Editing a minibinder against a GCN5-related N-acetyltransferase

A loop tyrosine, with an aspartate next to it in the chain, stood out at this site on a GCN5-related N-acetyltransferase from Pseudomonadota. Its ring offered a flat surface and its hydroxyl a hydrogen-bonding partner. All structures and binding effects here were computed, not measured.

Target sequence: MSKNLEPQLIPATGDDYSTIQNLARFYVYDMSRYCGFLPDWECPEDGLYEAYDFKSYFIEKDRYPFLIRVNNELAGFVLVNKVGFIPDIDWNVGEFFITAKFQHRGIGQKIAQQLWQRYPGKWQVSVLPQNESGLQFWRKTINKFTKNQFNETTKKVAYDANNPRIIFSFTT

Starting binder, 67 residues: QRREDLTLEELGERALARFNRRHPGAGDDDAIRFLAELPEDPEAAVAAFIERQPSFRKVLEAVIEEA

The predicted pose of the binder on its target:
Amino acid sequence: MSKNLEPQLIPATGDDYSTIQNLARFYVYDMSRYCGFLPDWECPEDGLYEAYDFKSYFIEKDRYPFLIRVNNELAGFVLVNKVGFIPDIDWNVGEFFITAKFQHRGIGQKIAQQLWQRYPGKWQVSVLPQNESGLQFWRKTINKFTKNQFNETTKKVAYDANNPRIIFSFTT
Amino acid sequence: QRREDLTLEELGERALARFNRRHPGAGDDDAIRFLAELPEDPEAAVAAFIERQPSFRKVLEAVIEEA
Repeated sequence: MSKNLEPQLIPATGDDYSTIQNLARFYVYDMSRYCGFLPDWECPEDGLYEAYDFKSYFIEKDRYPFLIRVNNELAGFVLVNKVGFIPDIDWNVGEFFITAKFQHRGIGQKIAQQLWQRYPGKWQVSVLPQNESGLQFWRKTINKFTKNQFNETTKKVAYDANNPRIIFSFTT
Repeated sequence: QRREDLTLEELGERALARFNRRHPGAGDDDAIRFLAELPEDPEAAVAAFIERQPSFRKVLEAVIEEA
């Protein structure tokens, strides 16, 4: 933890839906740095990046939305679910976003540690191989938290066999 | 494979693949639901997915037009 900044992982409510949807466009923009040369990642003609509609995180069971704040400033979001590529998981990190101001300051690592300590069990993190920055972040963060006690595999998905997923799993 | 040879299920799967490439992580759980809980009628499955994710309709329409 930085002694100057301690990020807070705060359960989100339905009142936070529009805030998370607004941040999600910046999340897609940020991802385009690494994934933007894949098909279907073009900037839209109106310049407005589209985000997945995360409404399910506010109305369905087994969906757990969080805001991230640093000194009461909005700093991102985490969306957790129970959807597994591998058997018998308890938790999956579905989406994980830190705003640009707070990136590269150890905040993402601290938030991930809080999340895994607060919700014990078998965790999964799925990463597209093209997201090199995310892959490096997750591998380093998981390795540090678990003291190298994690699994890393590559899995093809039936609906998109040309774009496999890198799957991290570990128990907390 | 040519468009006129594709079933609605096959078009839906192509649209899901395109959709998931554009959406980090979240589309995978909806794709798994679509494939695992597919009703007997592919039109109903596509409609149910569009109800949960309206932007999928735009992707599906693009896939259909390109086929």

That tyrosine, target Tyr159, met the binder's first two helices, while binder Phe19, His23, Ala26, Asp30 and Gln53 gathered around target Tyr52. Each round edited the best design so far, called the parent, and edits were kept only where noted.

Round 1 tried Asp28Trp/Gln53Phe, which basically pushed predicted binding downward. In helix 2, Asp28 had formed a hydrogen bond with target Tyr159 and a salt bridge with target Arg165, while loop residue Gln53 had bonded to the backbone of target Asp53. The variant could not be placed reliably, perhaps because bulky rings substituted poorly for those polar groups.

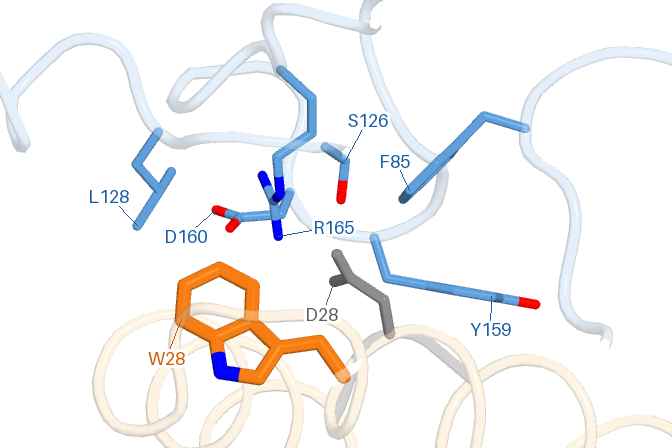
Asp28Trp near target Phe85, Tyr159 and Arg165, with the old side chain gray, the new one orange and target residues blue. Dashes in these pictures mark polar contacts in a single prediction; the text goes by what most predictions agree on, which may be fewer bonds.

Carrying Arg18Glu/Arg21Leu/Ala31Ser/Arg52Asp in round 2, the binder was predicted to bind worse than the parent. Both helix 1 arginines had paired with target Asp40, Ala31 had touched target Tyr159, and Arg52 had grazed target Glu60. No dependable pose emerged. Losing positive charge beside these acids was a plausible cause.

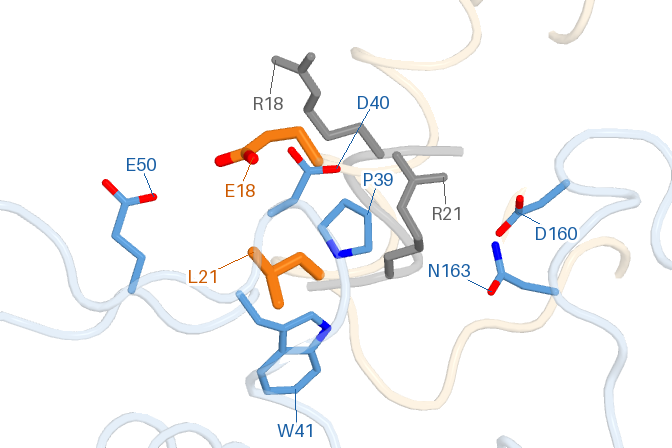
Arg21Leu and Arg18Glu, laid onto the parent's pose, near target Asp40, Trp41 and Asp160.

In the round 3 model, Asn20Ala appeared to leave the binder worse at binding the target. Asn20, in helix 1, had rested against target Tyr159. A methyl group may have been too short to fill that space, though the variant's placement was uncertain.

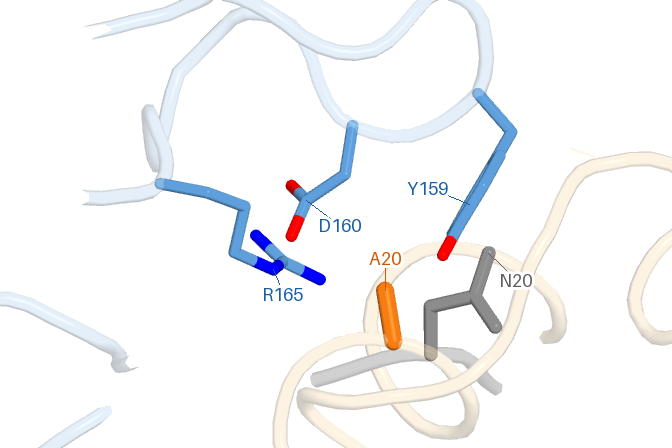
Asn20Ala near target Tyr159, Asp160 and Arg165.

The Pro24Arg substitution in round 4 greatly enhanced predicted affinity. In the loop after helix 1, proline had leaned on target Trp41, whereas arginine reached target Leu38 and formed a salt bridge with target Asp160. A long, positive side chain seemed to suit this acidic spot. Binder Leu16, Ala17 and Asp28 also settled against target Tyr159, although binder Arg22 and Ala26 lost hydrogen bonds. This design became the parent.

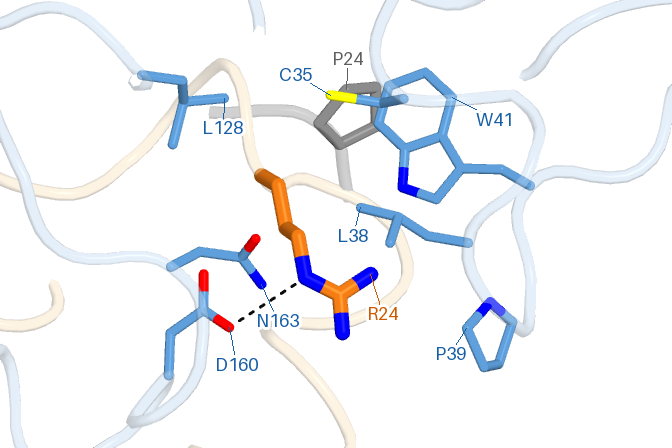
Pro24Arg, with the old binder laid onto the new pose, near target Leu38, Trp41 and Asp160.

In round 5, Arg24Thr/Asp29Tyr pushed predicted binding sharply downward. Thr24 touched target Met31 and Trp41 but gave up the salt bridge to target Asp160. Tyr29 lay against target Arg63 and Val83, without the aspartate's charge pairing to the former or its hydrogen bond to target Asn81. Either loss of charge could have been responsible.

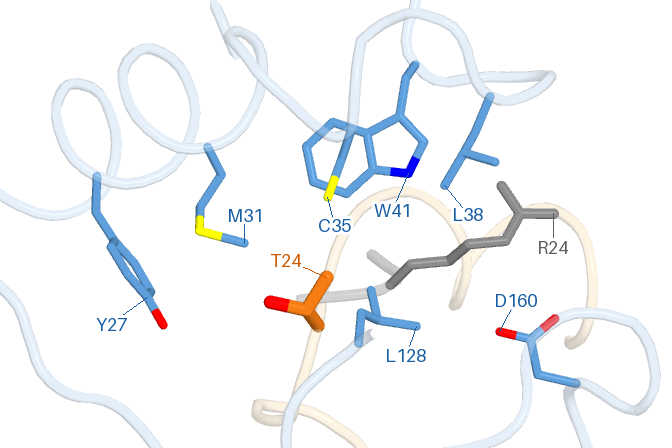
Arg24Thr near target Met31, Trp41 and Asp160.

Carrying Phe19Met/Gly27Leu/Glu51Ala/Pro54Ala in round 6, the binder was expected to bind far worse than the parent. Phe19 had contacted target Tyr52, the Gly27 backbone had bonded to target Glu95, and Glu51 and Pro54 had bordered target Lys55. Leucine may have strained a turn that relied on glycine's flexibility, but there was no trustworthy pose to check.

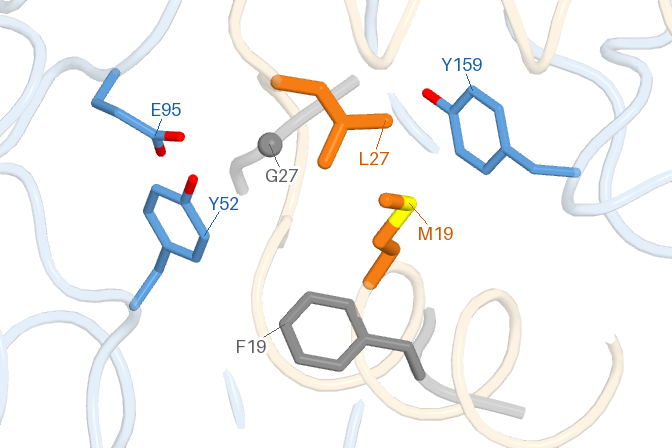
Gly27Leu and Phe19Met near target Tyr52, Glu95 and Tyr159.

As modelled in round 7, Ala17Thr/Phe19Val/Asp28Glu/Leu35Ala appeared to leave the binder much worse at binding. Ala17, Asp28 and Leu35 had all lined target Tyr159, and Phe19 had met target Tyr52. The complex was poorly defined. Smaller hydrophobic groups and a longer acid might each have spoiled the fit around these tyrosines.

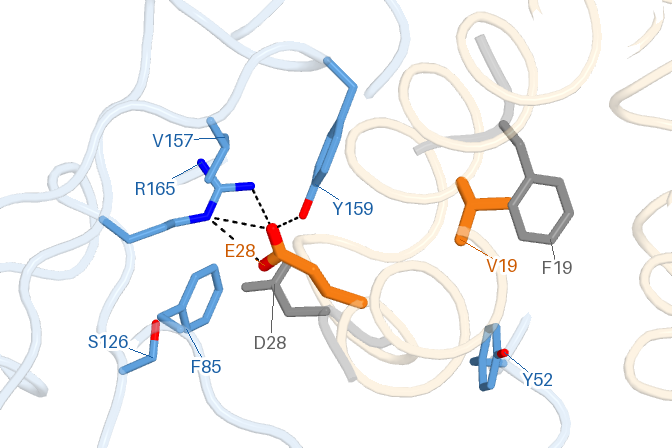
Asp28Glu and Phe19Val near target Tyr52, Tyr159 and Arg165.

The Leu16Lys/Arg24Met/Ala26Ser/Gly27Leu substitutions in round 8 greatly reduced computed affinity. Lysine put a charge where leucine had touched target Tyr159, methionine could not pair with target Asp160, and the loop beside target Tyr52 and Glu95 grew bulkier. Without a credible pose, these remained candidate causes.

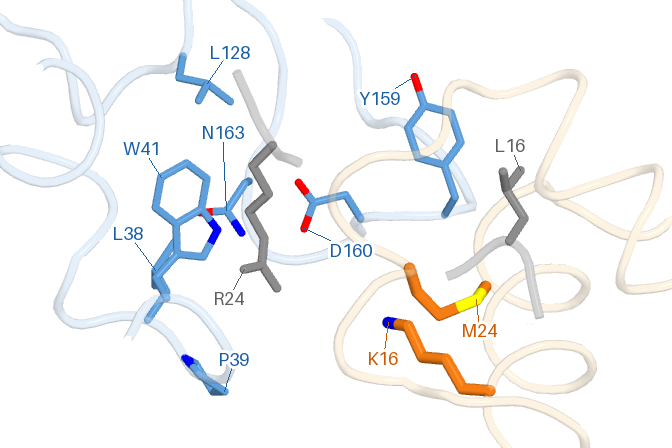
Arg24Met and Leu16Lys, laid onto the parent's pose, near target Leu38, Tyr159 and Asp160.

In round 9, Arg24Pro/Ala26Ser appeared to impair modelled binding. Ser26 added hydrogen bonds to target Glu95, while the restored proline returned to target Trp41 and left target Asp160 behind. The new bonds apparently did not make up for losing the arginine, in line with round 4.

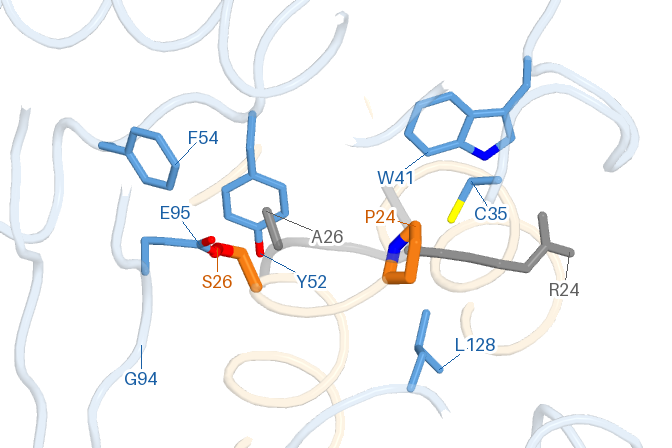
Arg24Pro and Ala26Ser near target Trp41, Tyr52 and Glu95.

Round 10 tried Ala26Thr/Ala36Arg, which basically pushed predicted binding upward. Thr26 kept alanine's contacts with target Tyr52 and Phe54 and extended to target Glu95. In helix 2, where Ala36 had lacked a steady partner, arginine donated a hydrogen bond to the backbone of target Gly84. Extra reach at either position could have helped, and both edits passed into the new parent.

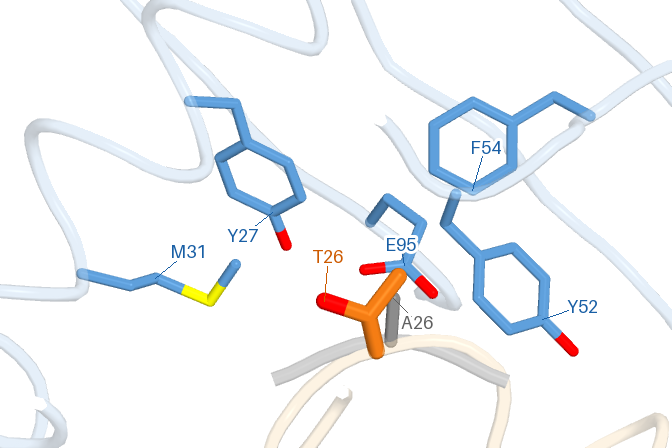
Ala26Thr near target Tyr52, Phe54 and Glu95.

Carrying Ala17Glu/Asn20His in round 11, the binder was predicted to bind much like the parent. Glu17 only skimmed target Tyr159, where alanine had sat closely. His20 stayed against target Tyr159 and Asp160 but moved its hydrogen bond from that aspartate to target Arg165. The exchanges seemed to balance, and the parent stayed.

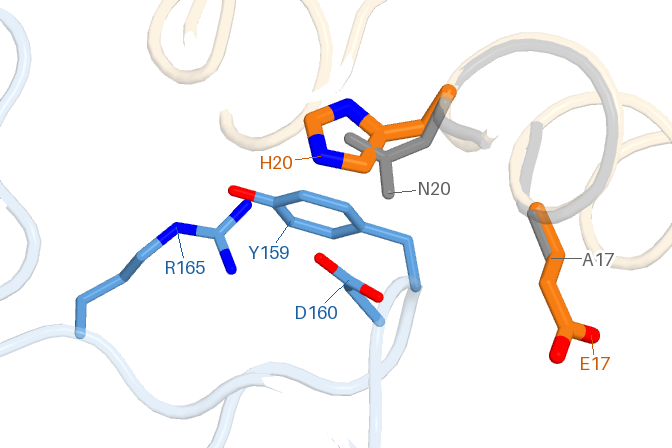
Asn20His and Ala17Glu near target Tyr159, Asp160 and Arg165.

In the round 12 model, Leu16Trp/Asp28Tyr appeared to leave the binder far worse at binding. Trp16 hardly reached target Tyr159, which leucine had contacted. Tyr28 lay against target Phe85, Val157 and Arg165, but lost the aspartate's salt bridge and hydrogen bond. Binder Ala17 and Asn20 also left target Tyr159, suggesting that the larger rings disturbed the whole cluster.

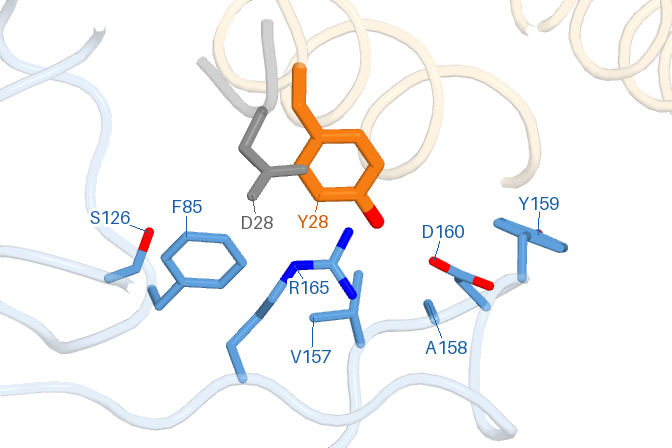
Asp28Tyr near target Phe85, Val157, Tyr159 and Arg165.

The Asp28Leu/Asp29Val substitutions in round 13 strongly reduced predicted affinity. The new side chains still touched target Phe85, Tyr159, Asn81 and Val83, but the salt bridges to target Arg165 and Arg63 vanished, as did the hydrogen bond to target Tyr159. Binder Arg24 also lost its pairing with target Asp160. Filling the space was apparently not enough.

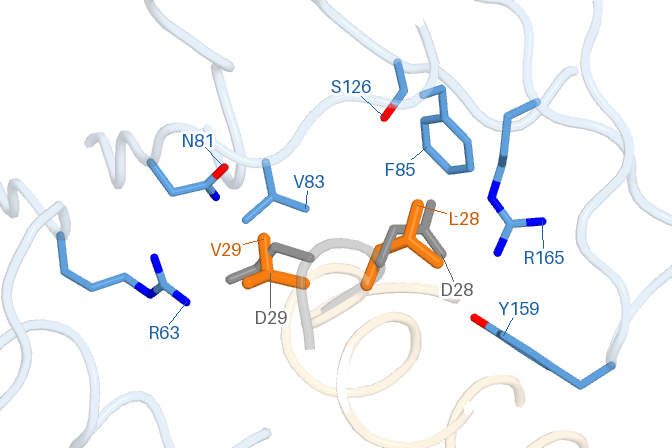
Asp28Leu and Asp29Val near target Arg63, Val83, Tyr159 and Arg165.

In round 14, Arg21Phe appeared to impair computed binding. The backbone hydrogen bond to target Trp41 survived, but the contact and salt bridge with target Asp40 did not. As a lone edit, it suggested that this helix 1 position benefited from a positive charge facing the acid.

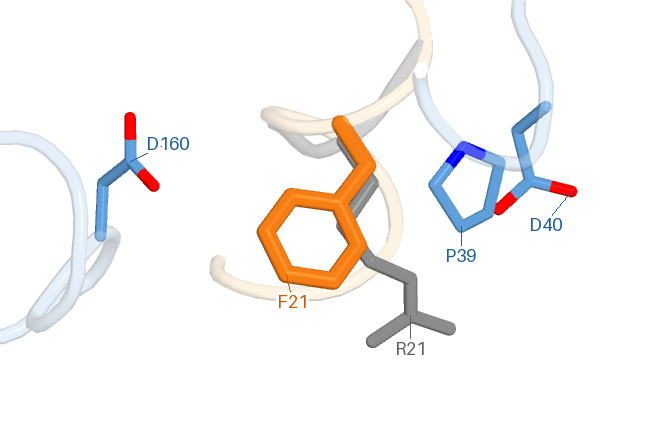
Arg21Phe near target Pro39, Asp40 and Asp160.

In round 15, Ala17Glu/Asn20His/His23Arg/Asp30Glu pushed predicted binding upward. At the end of helix 1, Arg23 kept histidine's contact with target Tyr52, reached target Ala51 and formed a salt bridge with target Glu50. In helix 2, Glu30 lay along target Tyr52 and hydrogen-bonded to target Ser56, whereas Asp30 had bonded to the tyrosine itself. His20 now bonded to target Tyr52 and Arg165, and Glu17 again made only glancing contact. Since Ala17Glu/Asn20His had been neutral on the same parent, the gain probably required His23Arg, Asp30Glu or both, perhaps together with His20. All four were kept.

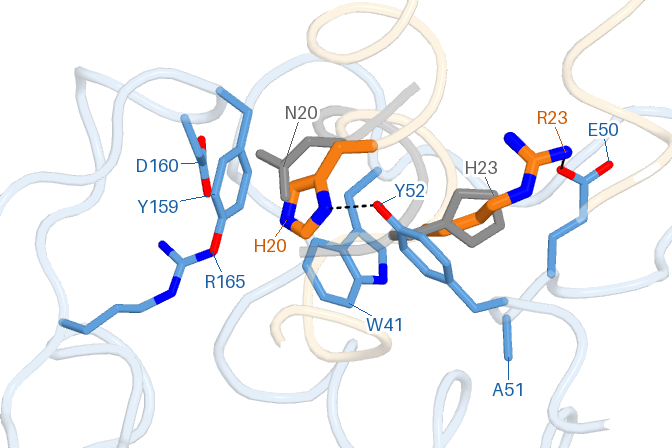
Asn20His and His23Arg near target Glu50, Tyr52, Tyr159 and Arg165.

Carrying Thr26Pro/Gln53Asn in round 16, the binder was expected to bind far worse than the parent. Thr26 and Gln53 had hydrogen-bonded to the backbone of target Tyr52 and Asp53, respectively. Proline cannot donate such a bond and asparagine may have fallen short, though the variant found no convincing position on the target.

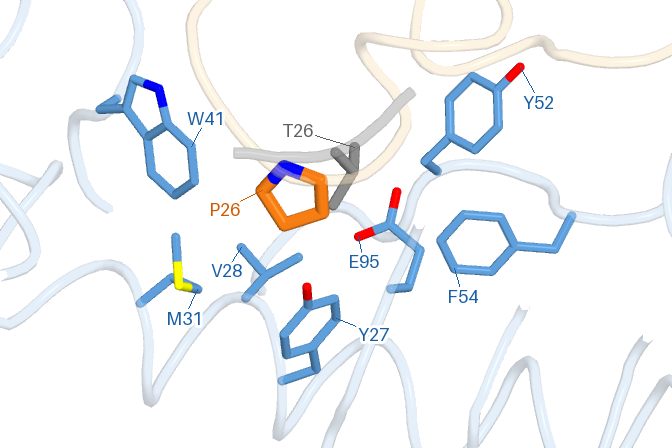
Thr26Pro near target Tyr27, Tyr52, Phe54 and Glu95.

The best design overall came from round 15 and carried Ala17Glu/Asn20His/His23Arg/Pro24Arg/Ala26Thr/Asp30Glu/Ala36Arg. It was predicted to bind far better than the start, with a confidently modelled interface.

Final binder: QRREDLTLEELGERALERFHRRRRGTGDDEAIRFLRELPEDPEAAVAAFIERQPSFRKVLEAVIEEA

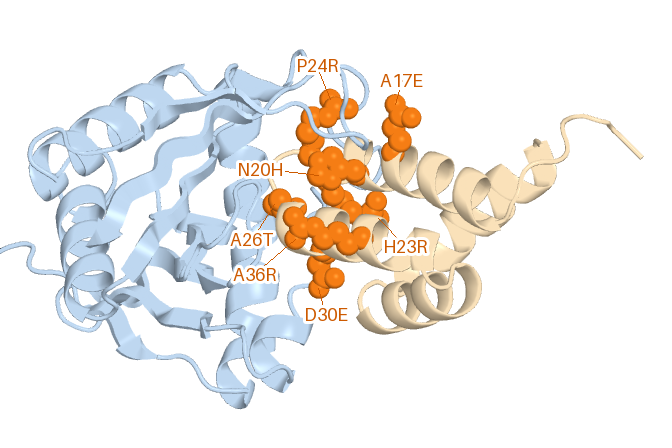
The final complex, with the target pale blue, the binder pale orange and side chains that differ from the start as orange spheres.

The predictions favored a binder that matched this target's charges patch by patch. The clearest evidence was for binder Arg24 facing target Asp160 and binder Arg21 facing target Asp40, each tested alone. Combined edits supported aspartates at binder positions 28 and 29, opposite target Arg165 and Arg63. Binder Arg23, Thr26, Glu30 and Arg36 added polar reach, though none was tested separately.

The favored designs also surrounded both target tyrosines, with binder Leu16, Ala31, Ile32 and Leu35 giving target Tyr159 a nonpolar surface, binder Phe19 meeting target Tyr52, and binder His20 spanning the two. The predictions argued against removing charge at binder positions 21 and 24 or trimming position 20 to alanine. Less directly, they argued against aromatic or aliphatic replacements at 28 and 29, losing the ring at 19, proline at 26, and a bulky residue in place of Gly27.